Interviewer: Which surface of the target, a bacterial peroxiredoxin, does this 67-residue minibinder cover?

The target sequence is: MVPLMQPHRSIVLHLHGDSFARRYQVASHAITAAASGAEVLVILWFEGLTRWVNGSFDEPVGADDGAVAERLGVLGLPPPSVMLAEARALGARIAACETAVRLAGLDPDELGAEVDERPGLQEILERELRADLVLYV

The starting binder is: GHEALVYTISEMIDELEGDSSLDAIAIFHRMYEIIIGMLNDPDISPENRAKAEVLKARAEAYLRRNP

This is the structural model for those sequences.
């Protein structure tokens, strides 16, 4: 066996923005990285976290965002919620920082089905320092 | 379902099938496992099954060329 180049390296993806296009970009990166064999951690913040938990992950924000969502539909491309769910089925982990859950006004007891991990900031920093790629979107 | 996986794997194969690097080979082995998993899922739609069969053949051809 050749030495592993570690194609299953660790990738951390932060979703901070609340546009459909940003949700698409994070979801698209997540499913591609998971299909490539990488370890994937998706950390959801603020509106992205709320939308994932409440089932509105595919809802556009504003007219420009709506145009992107419309074109995705015309092209027959999968929506962000489906891509992220399928990435998760491949082993990608959905995380929410404990503080972000509180700032979003969400009940931590209601996150179990939608969120795999609730790391504190110290654990997030450790994961980032060991990751091969960290993206903020 | 399997819509996003079929789409994503098709795009990845399009990008990688001419790439003979060890990294590309490892990715193809991972994709092959995923394709087989989809084909073994009893809930796969007939449309997605047909697409996955095409992806399977493409991945097998690549892996034969890059043992």
């Amino acid at each position: 066996m050749v030495p592993l180049m570690q194609p299953h390296r660790s990738i951390v993806l932060h979703l901070h923005g609340d546009s459909f296009a940003r949700r698409y970009q994070v979801a698209s990166h997540a499913i591609t990285a998971a299909a490539s064999g990488a370890e994937v951690l998706v950390i959801l913040w603020f509106e992205g976290l709320t939308r994932w938990v409440n089932g509105s992950f595919d809802e556009p924000v504003g007219a420009d965002d709506g145009a992107v969502a419309e074109r995705l539909g015309v092209l027959g491309l999968p929506p962000p919620s489906v891509m992220l769910a399928e990435a998760r089925a491949l082993g990608a982990r959905i995380a929410a920082c404990e503080t972000a859950v509180r700032l979003a006004g969400l009940d931590p007891d209601e996150l179990g089905a939608e969120v795999d991990e609730r790391p504190g900031l110290q654990e997030i920093l450790e994961r980032e320092l060991r990751a091969d790629l960290v993206l903020y979107v | 379902g399997h819509e996003a996986l079929v789409y994503t794997i098709s795009e990845m194969i399009d990008e990688l099938e001419g790439d003979s690097s060890l990294d590309a080979i490892a990715i193809f082995h991972r994709m092959y496992e995923i394709i087989i998993g989809m084909l073994n899922d009893p809930d796969i739609s007939p449309e997605n099954r047909a697409k996955a069969e095409v992806l399977k053949a493409r991945a097998e051809a690549y892996l034969r060329r890059n043992p």

Designer: A patch of helices and loops, spanning target Ile31 to Gly37 and Leu77 to Leu90. The binder's first helix lies across both stretches, with backbone hydrogen bonds to target Glu86, while its second covers target Ala35, Ser36, Gly37 and Leu90. All structures and effects on binding here are computed predictions, not laboratory measurements.

Interviewer: With the starting binder as our reference, what does T8I do?

Designer: Binder Thr8, in the first helix, rests against target Ile31. The change is predicted to be harmless, with no gain, so the reference stays. Isoleucine keeps the same contact, suggesting that the hydroxyl is dispensable.

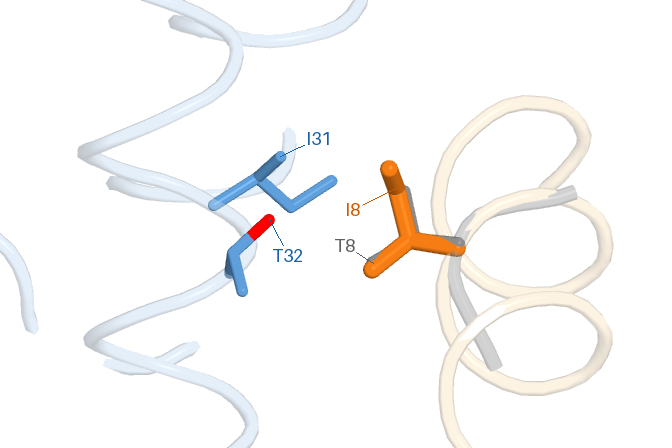
T8I beside target Ile31 and Thr32, with the old side chain gray, the new one orange and target residues blue. Dashes in these pictures mark polar contacts in a single prediction; the text follows the consensus of the predictions, so the two can differ.

Interviewer: What about L5I?

Designer: Binder Leu5 touches target Ile31, Glu86 and Leu90, and its backbone bonds to Glu86. The mutant is superior by the score and becomes the reference. Ile5 gives up Ile31 but keeps the rest, so its branching near the backbone may simply fit better.

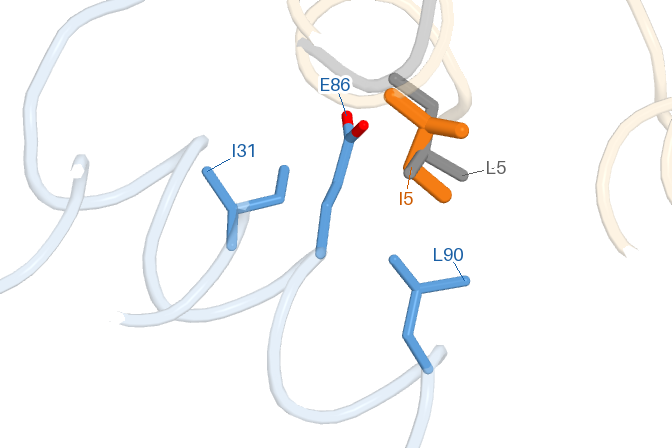
L5I with target Ile31, Glu86 and Leu90.

Interviewer: And A4L, I5S, M12I and L22F together?

Designer: Binder Ala4 nestles among target Pro78, Val82, Met83 and Glu86. Ile5 meets target Glu86 and Leu90, Met12 meets target Thr32, Ala35 and Ser36, and Leu22 has no lasting partner. The set is predicted to be very harmful and is dropped. The binder shifts: positions 4 and 5 disengage, Ile12 finds target Thr99 and Leu103, and Phe22 finds target Tyr136. Crowding at 4 or lost packing at 5 could be responsible.

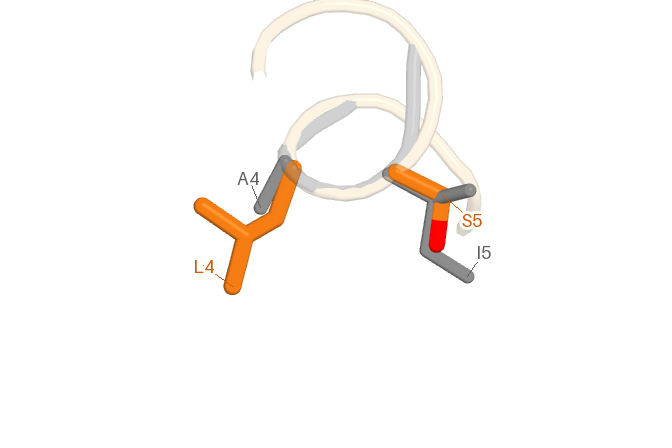
A4L and I5S, with the old binder overlaid on the mutant's pose.

Interviewer: How does E3F fare?

Designer: Binder Glu3 bonds to target Glu86 through its backbone, but also brings two negative charges close together. The change is predicted to be helpful and is kept. Phe3 retains the bond and lies against target Leu77 and Pro78. Both added packing and relief of repulsion may contribute.

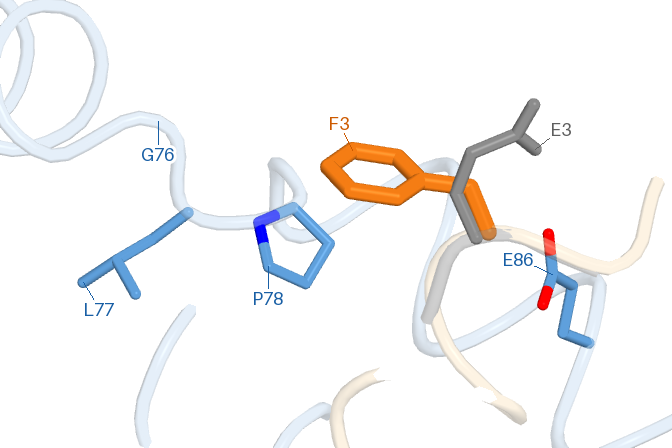
E3F with target Gly76, Leu77, Pro78 and Glu86.

Interviewer: What of D23E, in the second helix?

Designer: Binder Asp23 only grazes target Pro7. The mutant is about level by the score and is not kept. Glu23 has no stable contact, and binder Ala26 leaves target Gln6, so these contacts seem to matter little.

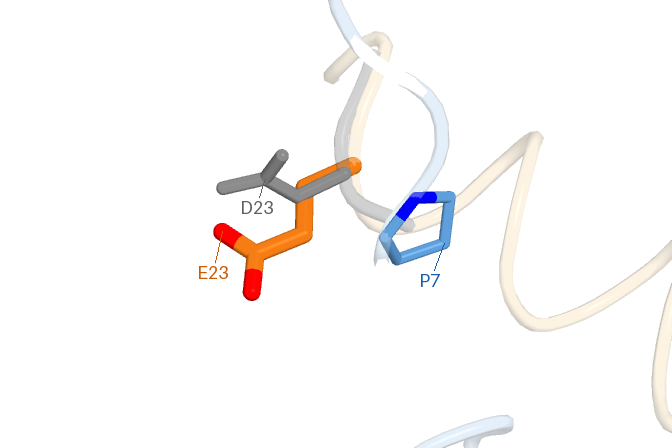
D23E near target Pro7.

Interviewer: Suppose M12H, A26G, R30L and I34N are combined.

Designer: Binder Met12 touches target Ala35 and Ser36, Ala26 touches target Gln6, and Ile34 touches target Ala35 and Leu90. Binder Arg30 lies along target Ser36 and Gly37 and hydrogen-bonds to the backbone of Ala34 and Leu90. This mutant is far inferior by the score and is discarded. It cannot be placed reliably on the target, perhaps because it sacrifices both nonpolar packing and hydrogen bonds.

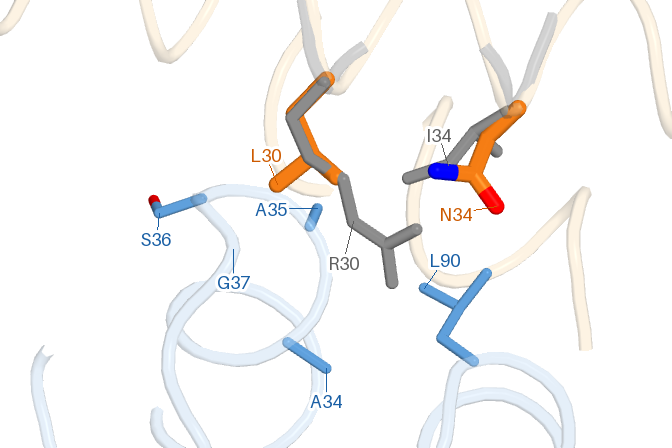
R30L and I34N overlaid on the reference pose, near target Ala34 to Gly37 and Leu90.

Interviewer: What about H2L, I5L, A26V and R30Y?

Designer: Binder His2, in the opening loop, and Ile5 both make backbone bonds to target Glu86. Ala26 meets target Gln6, and Arg30 holds the target backbone. The combination is predicted to be very harmful, so the reference stands. No dependable placement emerges. Losing arginine's bonds is a plausible cause, but these changes cannot be separated.

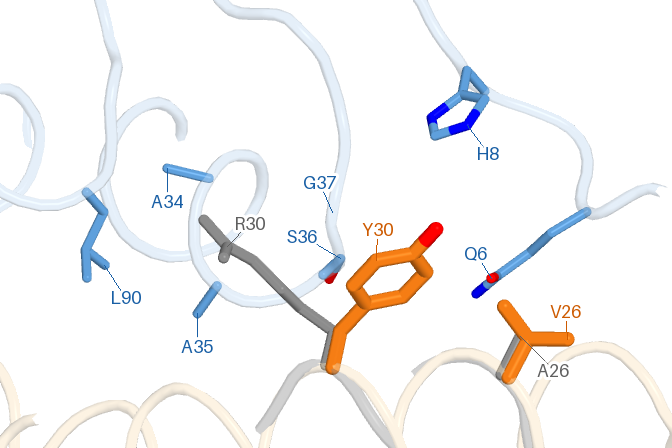
R30Y and A26V overlaid on the reference pose, near target Gln6, Ala34 to Gly37 and Leu90.

Interviewer: And L22E alone?

Designer: Binder Leu22, in the second helix, makes no lasting target contact. The change is predicted to be harmless, though it is not adopted. Glutamate finds no partner either, which probably explains the indifference.

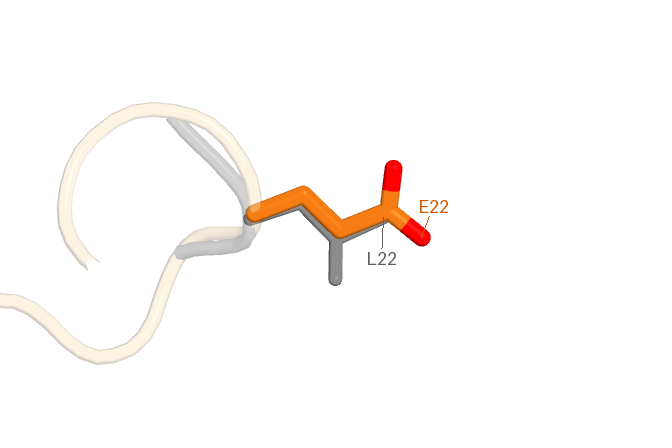
L22E on the binder.

Interviewer: What happens with H2Y, F3R, L22E and G37A?

Designer: Binder His2 and Phe3 make backbone bonds to target Glu86, and Phe3 covers target Leu77 and Pro78. Leu22 and the binder's own Gly37 are off the interface. The mutant is superior by the score, and all four changes enter the reference. Arg3 keeps the Glu86 bond and Pro78 contact while hydrogen-bonding to the backbone of target Gly76 and Leu77. Tyr2 only brushes Glu86, Glu22 and Ala37 remain unengaged, and Ala26 leaves target Gln6. Arginine suits a loop's exposed carbonyls, but its share of the gain is not isolated.

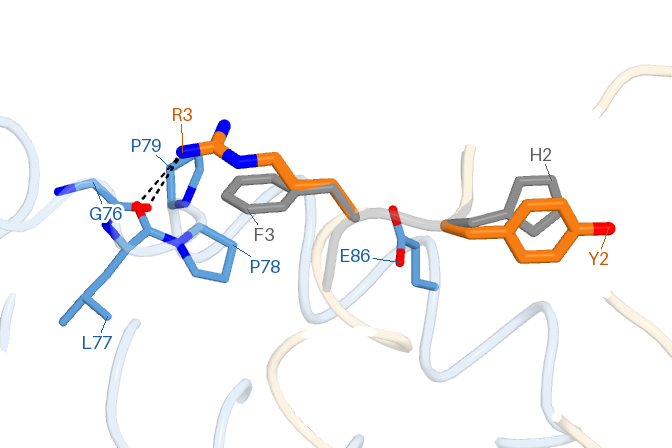
F3R and H2Y with target Gly76 to Pro79 and Glu86.

Interviewer: What does R30L do by itself?

Designer: Binder Arg30 still bridges the backbone of target Ala34 and Leu90. Replacing it is predicted to be very harmful, and arginine stays. The mutant's position on the target is uncertain, plausibly because leucine's side chain cannot donate those hydrogen bonds.

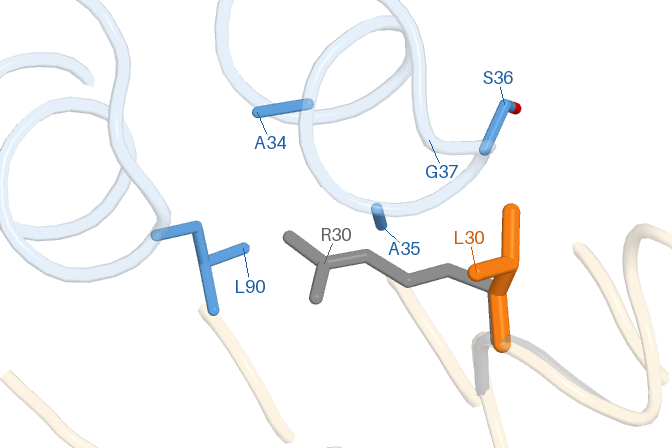
R30L overlaid on the reference pose, near target Ala34 to Gly37 and Leu90.

Interviewer: And G1M, at the binder's tip?

Designer: Gly1 just reaches target Glu86. By the score this is roughly a tie, leaving the reference unchanged. Met1 settles against target Glu86 and Ala89, but contacts from a presumably mobile chain end may be worth little.

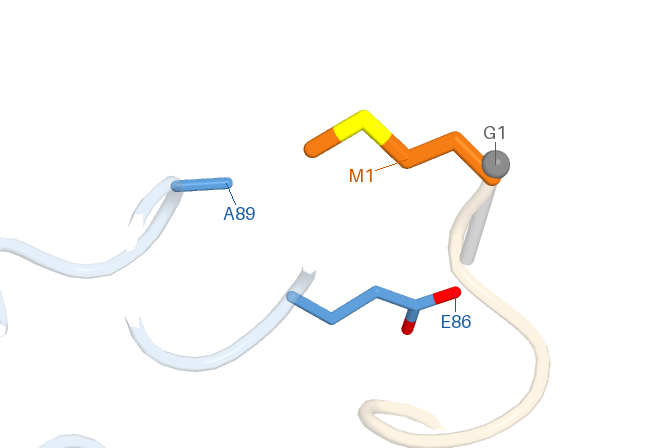
G1M with target Glu86 and Ala89.

Interviewer: How about R30H?

Designer: Binder Arg30 bonds to target Ala34 and Leu90 and lies along Ser36 and Gly37. The mutant is far inferior by the score and is rejected. His30 keeps the Ala34 bond and touches target Ala35 through Gly37, but loses the Leu90 bond. Binder Arg3 also loses its bond to target Leu77, and both Arg3 and Ala4 lose theirs to Glu86. Histidine may be too short to bridge the site with the first helix seated.

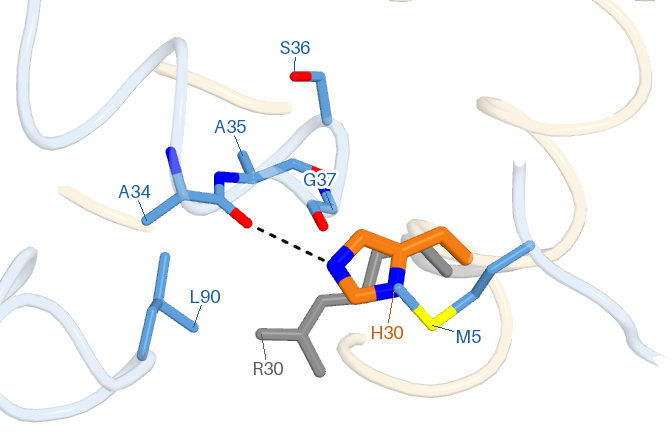
R30H with target Met5, Ala34 to Gly37 and Leu90.

Interviewer: What comes of M31A?

Designer: Binder Met31 has only a glancing contact with target Ala35. The change is predicted to be harmful and is left out. Alanine makes the same faint contact, so the interface does not explain the result.

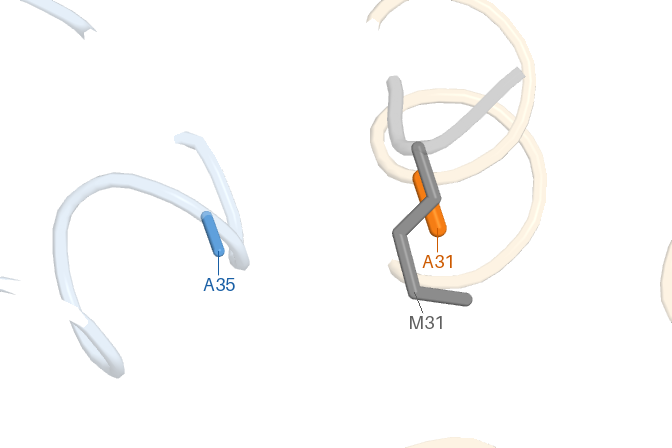
M31A beside target Ala35.

Interviewer: And Y2M, Y7W, E22F and A26Q?

Designer: Binder Tyr2 brushes target Glu86, Tyr7 rests on target Leu77 and Pro78, and Glu22 and Ala26 have no stable partners. By the score the mutant is far inferior, and it is set aside. Trp7 keeps both loop contacts, Gln26 reaches target Met5, and Met2 and Phe22 are unengaged. These contacts offer no clear reason for so large a drop.

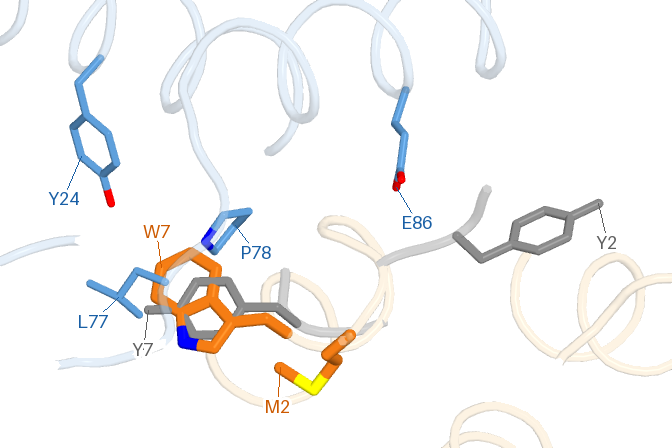
Y7W and Y2M with target Tyr24, Leu77, Pro78 and Glu86.

Interviewer: What does I5L do in the present reference?

Designer: Binder Ile5 sits against target Glu86 and Leu90. Restoring leucine is predicted to be harmful, so isoleucine remains. Leu5 regains target Ile31, but binder Arg3 leaves target Pro78 and Arg30 loses its bonds to the target backbone. Leucine may nudge the binder out of alignment, consistent with the earlier comparison.

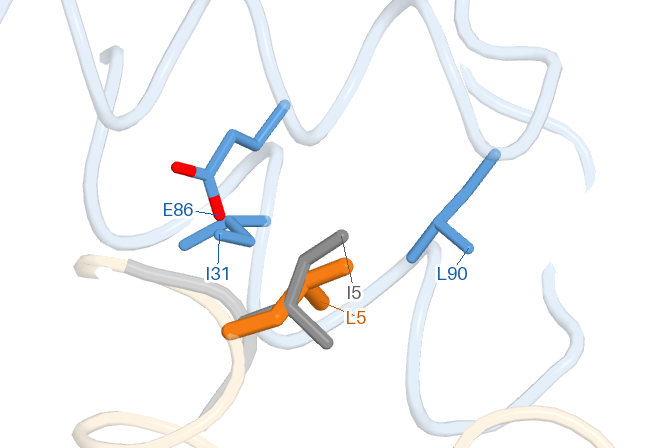
I5L with target Ile31, Glu86 and Leu90.

Interviewer: How do Y2H, A4R, Y7S and A26S fare?

Designer: Binder Tyr2 grazes target Glu86, Ala4 is tucked against target Pro78, Val82, Met83 and Glu86, Tyr7 covers target Leu77 and Pro78, and Ala26 is free. Together the changes are predicted to be very harmful, and none is kept. No convincing arrangement results. Arginine may overfill alanine's space, while serine may leave the loop uncovered.

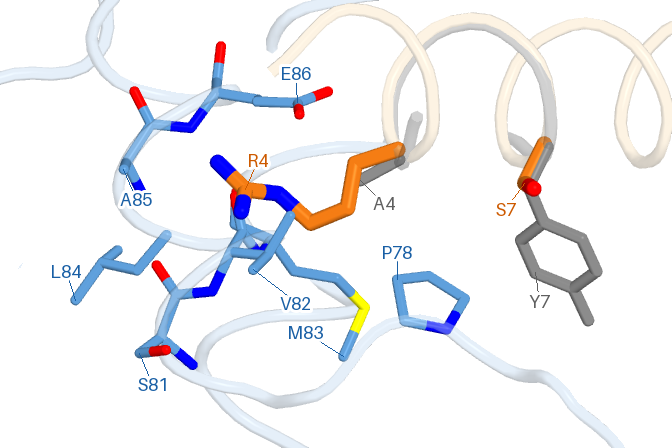
A4R and Y7S overlaid on the reference pose, near target Pro78 and Ser81 to Glu86.

Interviewer: What about G1A, R3K, Y7F and E22K?

Designer: Binder Gly1 skims target Glu86, Arg3 and Tyr7 engage the target's Gly76 to Pro78 loop, and Glu22 has no partner. The mutant is inferior by the score, so the reference holds. Lys3 retains only its backbone bond to Glu86, while contacts at the other changed positions persist. Lysine may be a poor substitute for arginine's forked hydrogen-bond donor, though it is not tested alone.

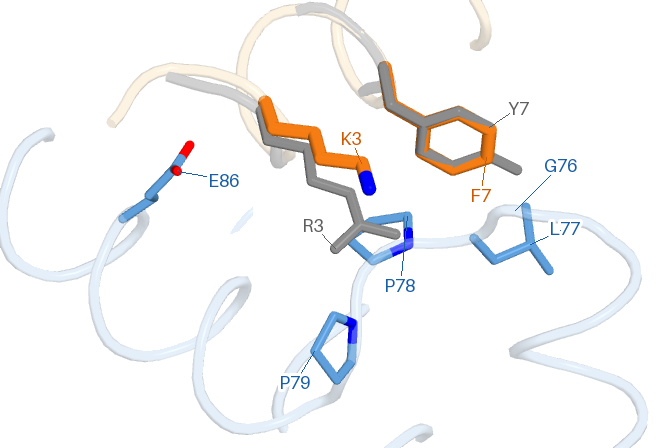
R3K and Y7F with target Gly76 to Pro79 and Glu86.

Interviewer: And R30Q?

Designer: Binder Arg30 links the backbone of target Ala34 and Leu90. Glutamine is predicted to be very harmful and is not adopted. The binder has no trustworthy placement. Alongside leucine and histidine, this suggests that the site needs arginine's reach and charged tip, beyond mere polarity.

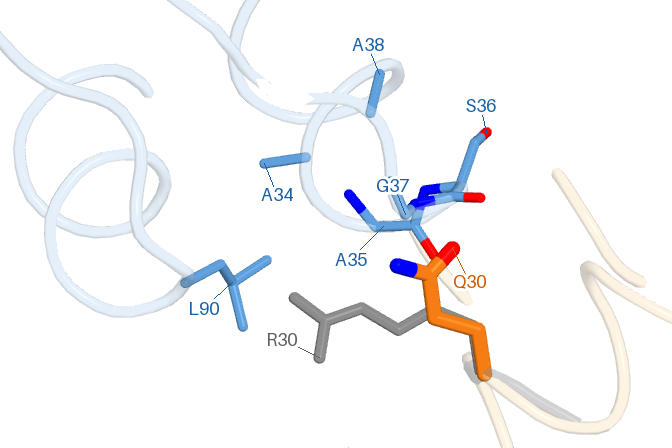
R30Q overlaid on the reference pose, near target Ala34 to Ala38 and Leu90.

Interviewer: What happens with R3L, M12Y, D23S and I34F?

Designer: Binder Arg3 bonds to the target loop, and Asp23 now forms a salt bridge with target Arg9. Met12 touches target Thr32, Ala35 and Ser36, and Ile34 touches target Ala35 and Leu90. This mutant is far inferior by the score and is dropped. Its position is unresolved. Lost polar bonds, or bulky rings against a close-fitting surface, could each contribute.

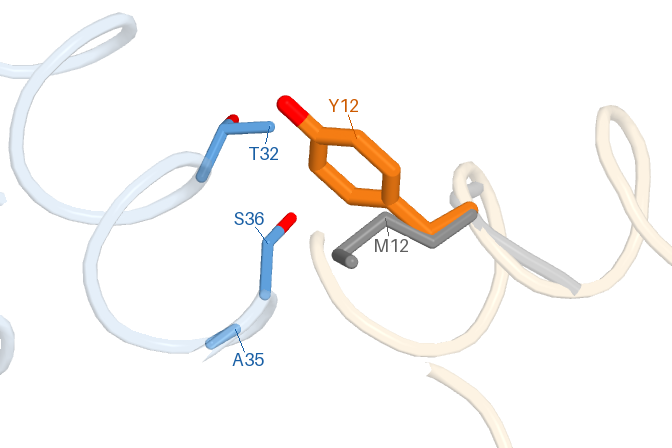
M12Y overlaid on the reference pose, near target Thr32, Ala35 and Ser36.

Interviewer: Which design is best overall?

Designer: The one carrying H2Y, E3R, L5I, L22E and G37A relative to the start. It is far superior to that binder by the score, and its interface is confidently predicted.

Its sequence is: GYRAIVYTISEMIDELEGDSSEDAIAIFHRMYEIIIAMLNDPDISPENRAKAEVLKARAEAYLRRNP

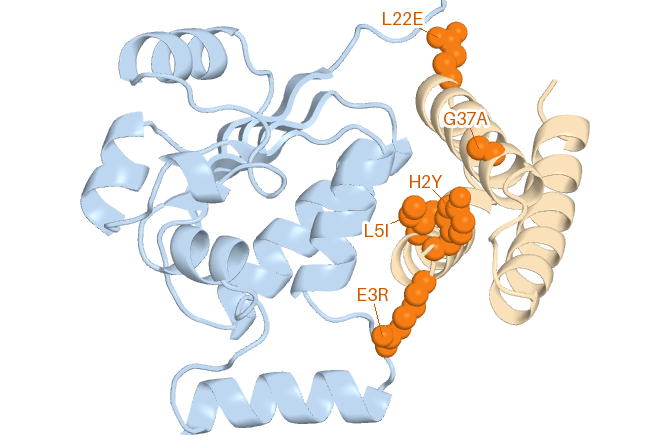
The whole final complex, with the target pale blue, the binder pale orange and side chains that differ from the start as orange spheres.

Interviewer: So what does this target want from a binder?

Designer: The predictions favor a first helix whose backbone at positions 3 to 5 bonds to target Glu86. At binder position 3 they favor a side chain that engages the target loop, arginine or phenylalanine, over a negative charge. Isoleucine is preferred to leucine at 5. A small residue at 4 and tyrosine at 7 appear suitable, although that evidence comes from combined changes.

In the second helix, the clearest predicted preference is arginine at 30, bonding to the backbone of target Ala34 and Leu90. Binder Thr8, Met12, Ile27 and Ile34 supply the surrounding packing, and Asp23 pairs with target Arg9. Binder positions 1, 8, 22 and 23 tolerate the single changes tried. The predictions argue against replacing Arg30 or trimming Met31 to alanine and, less directly, against bulk at 4 or rings at 12 and 34.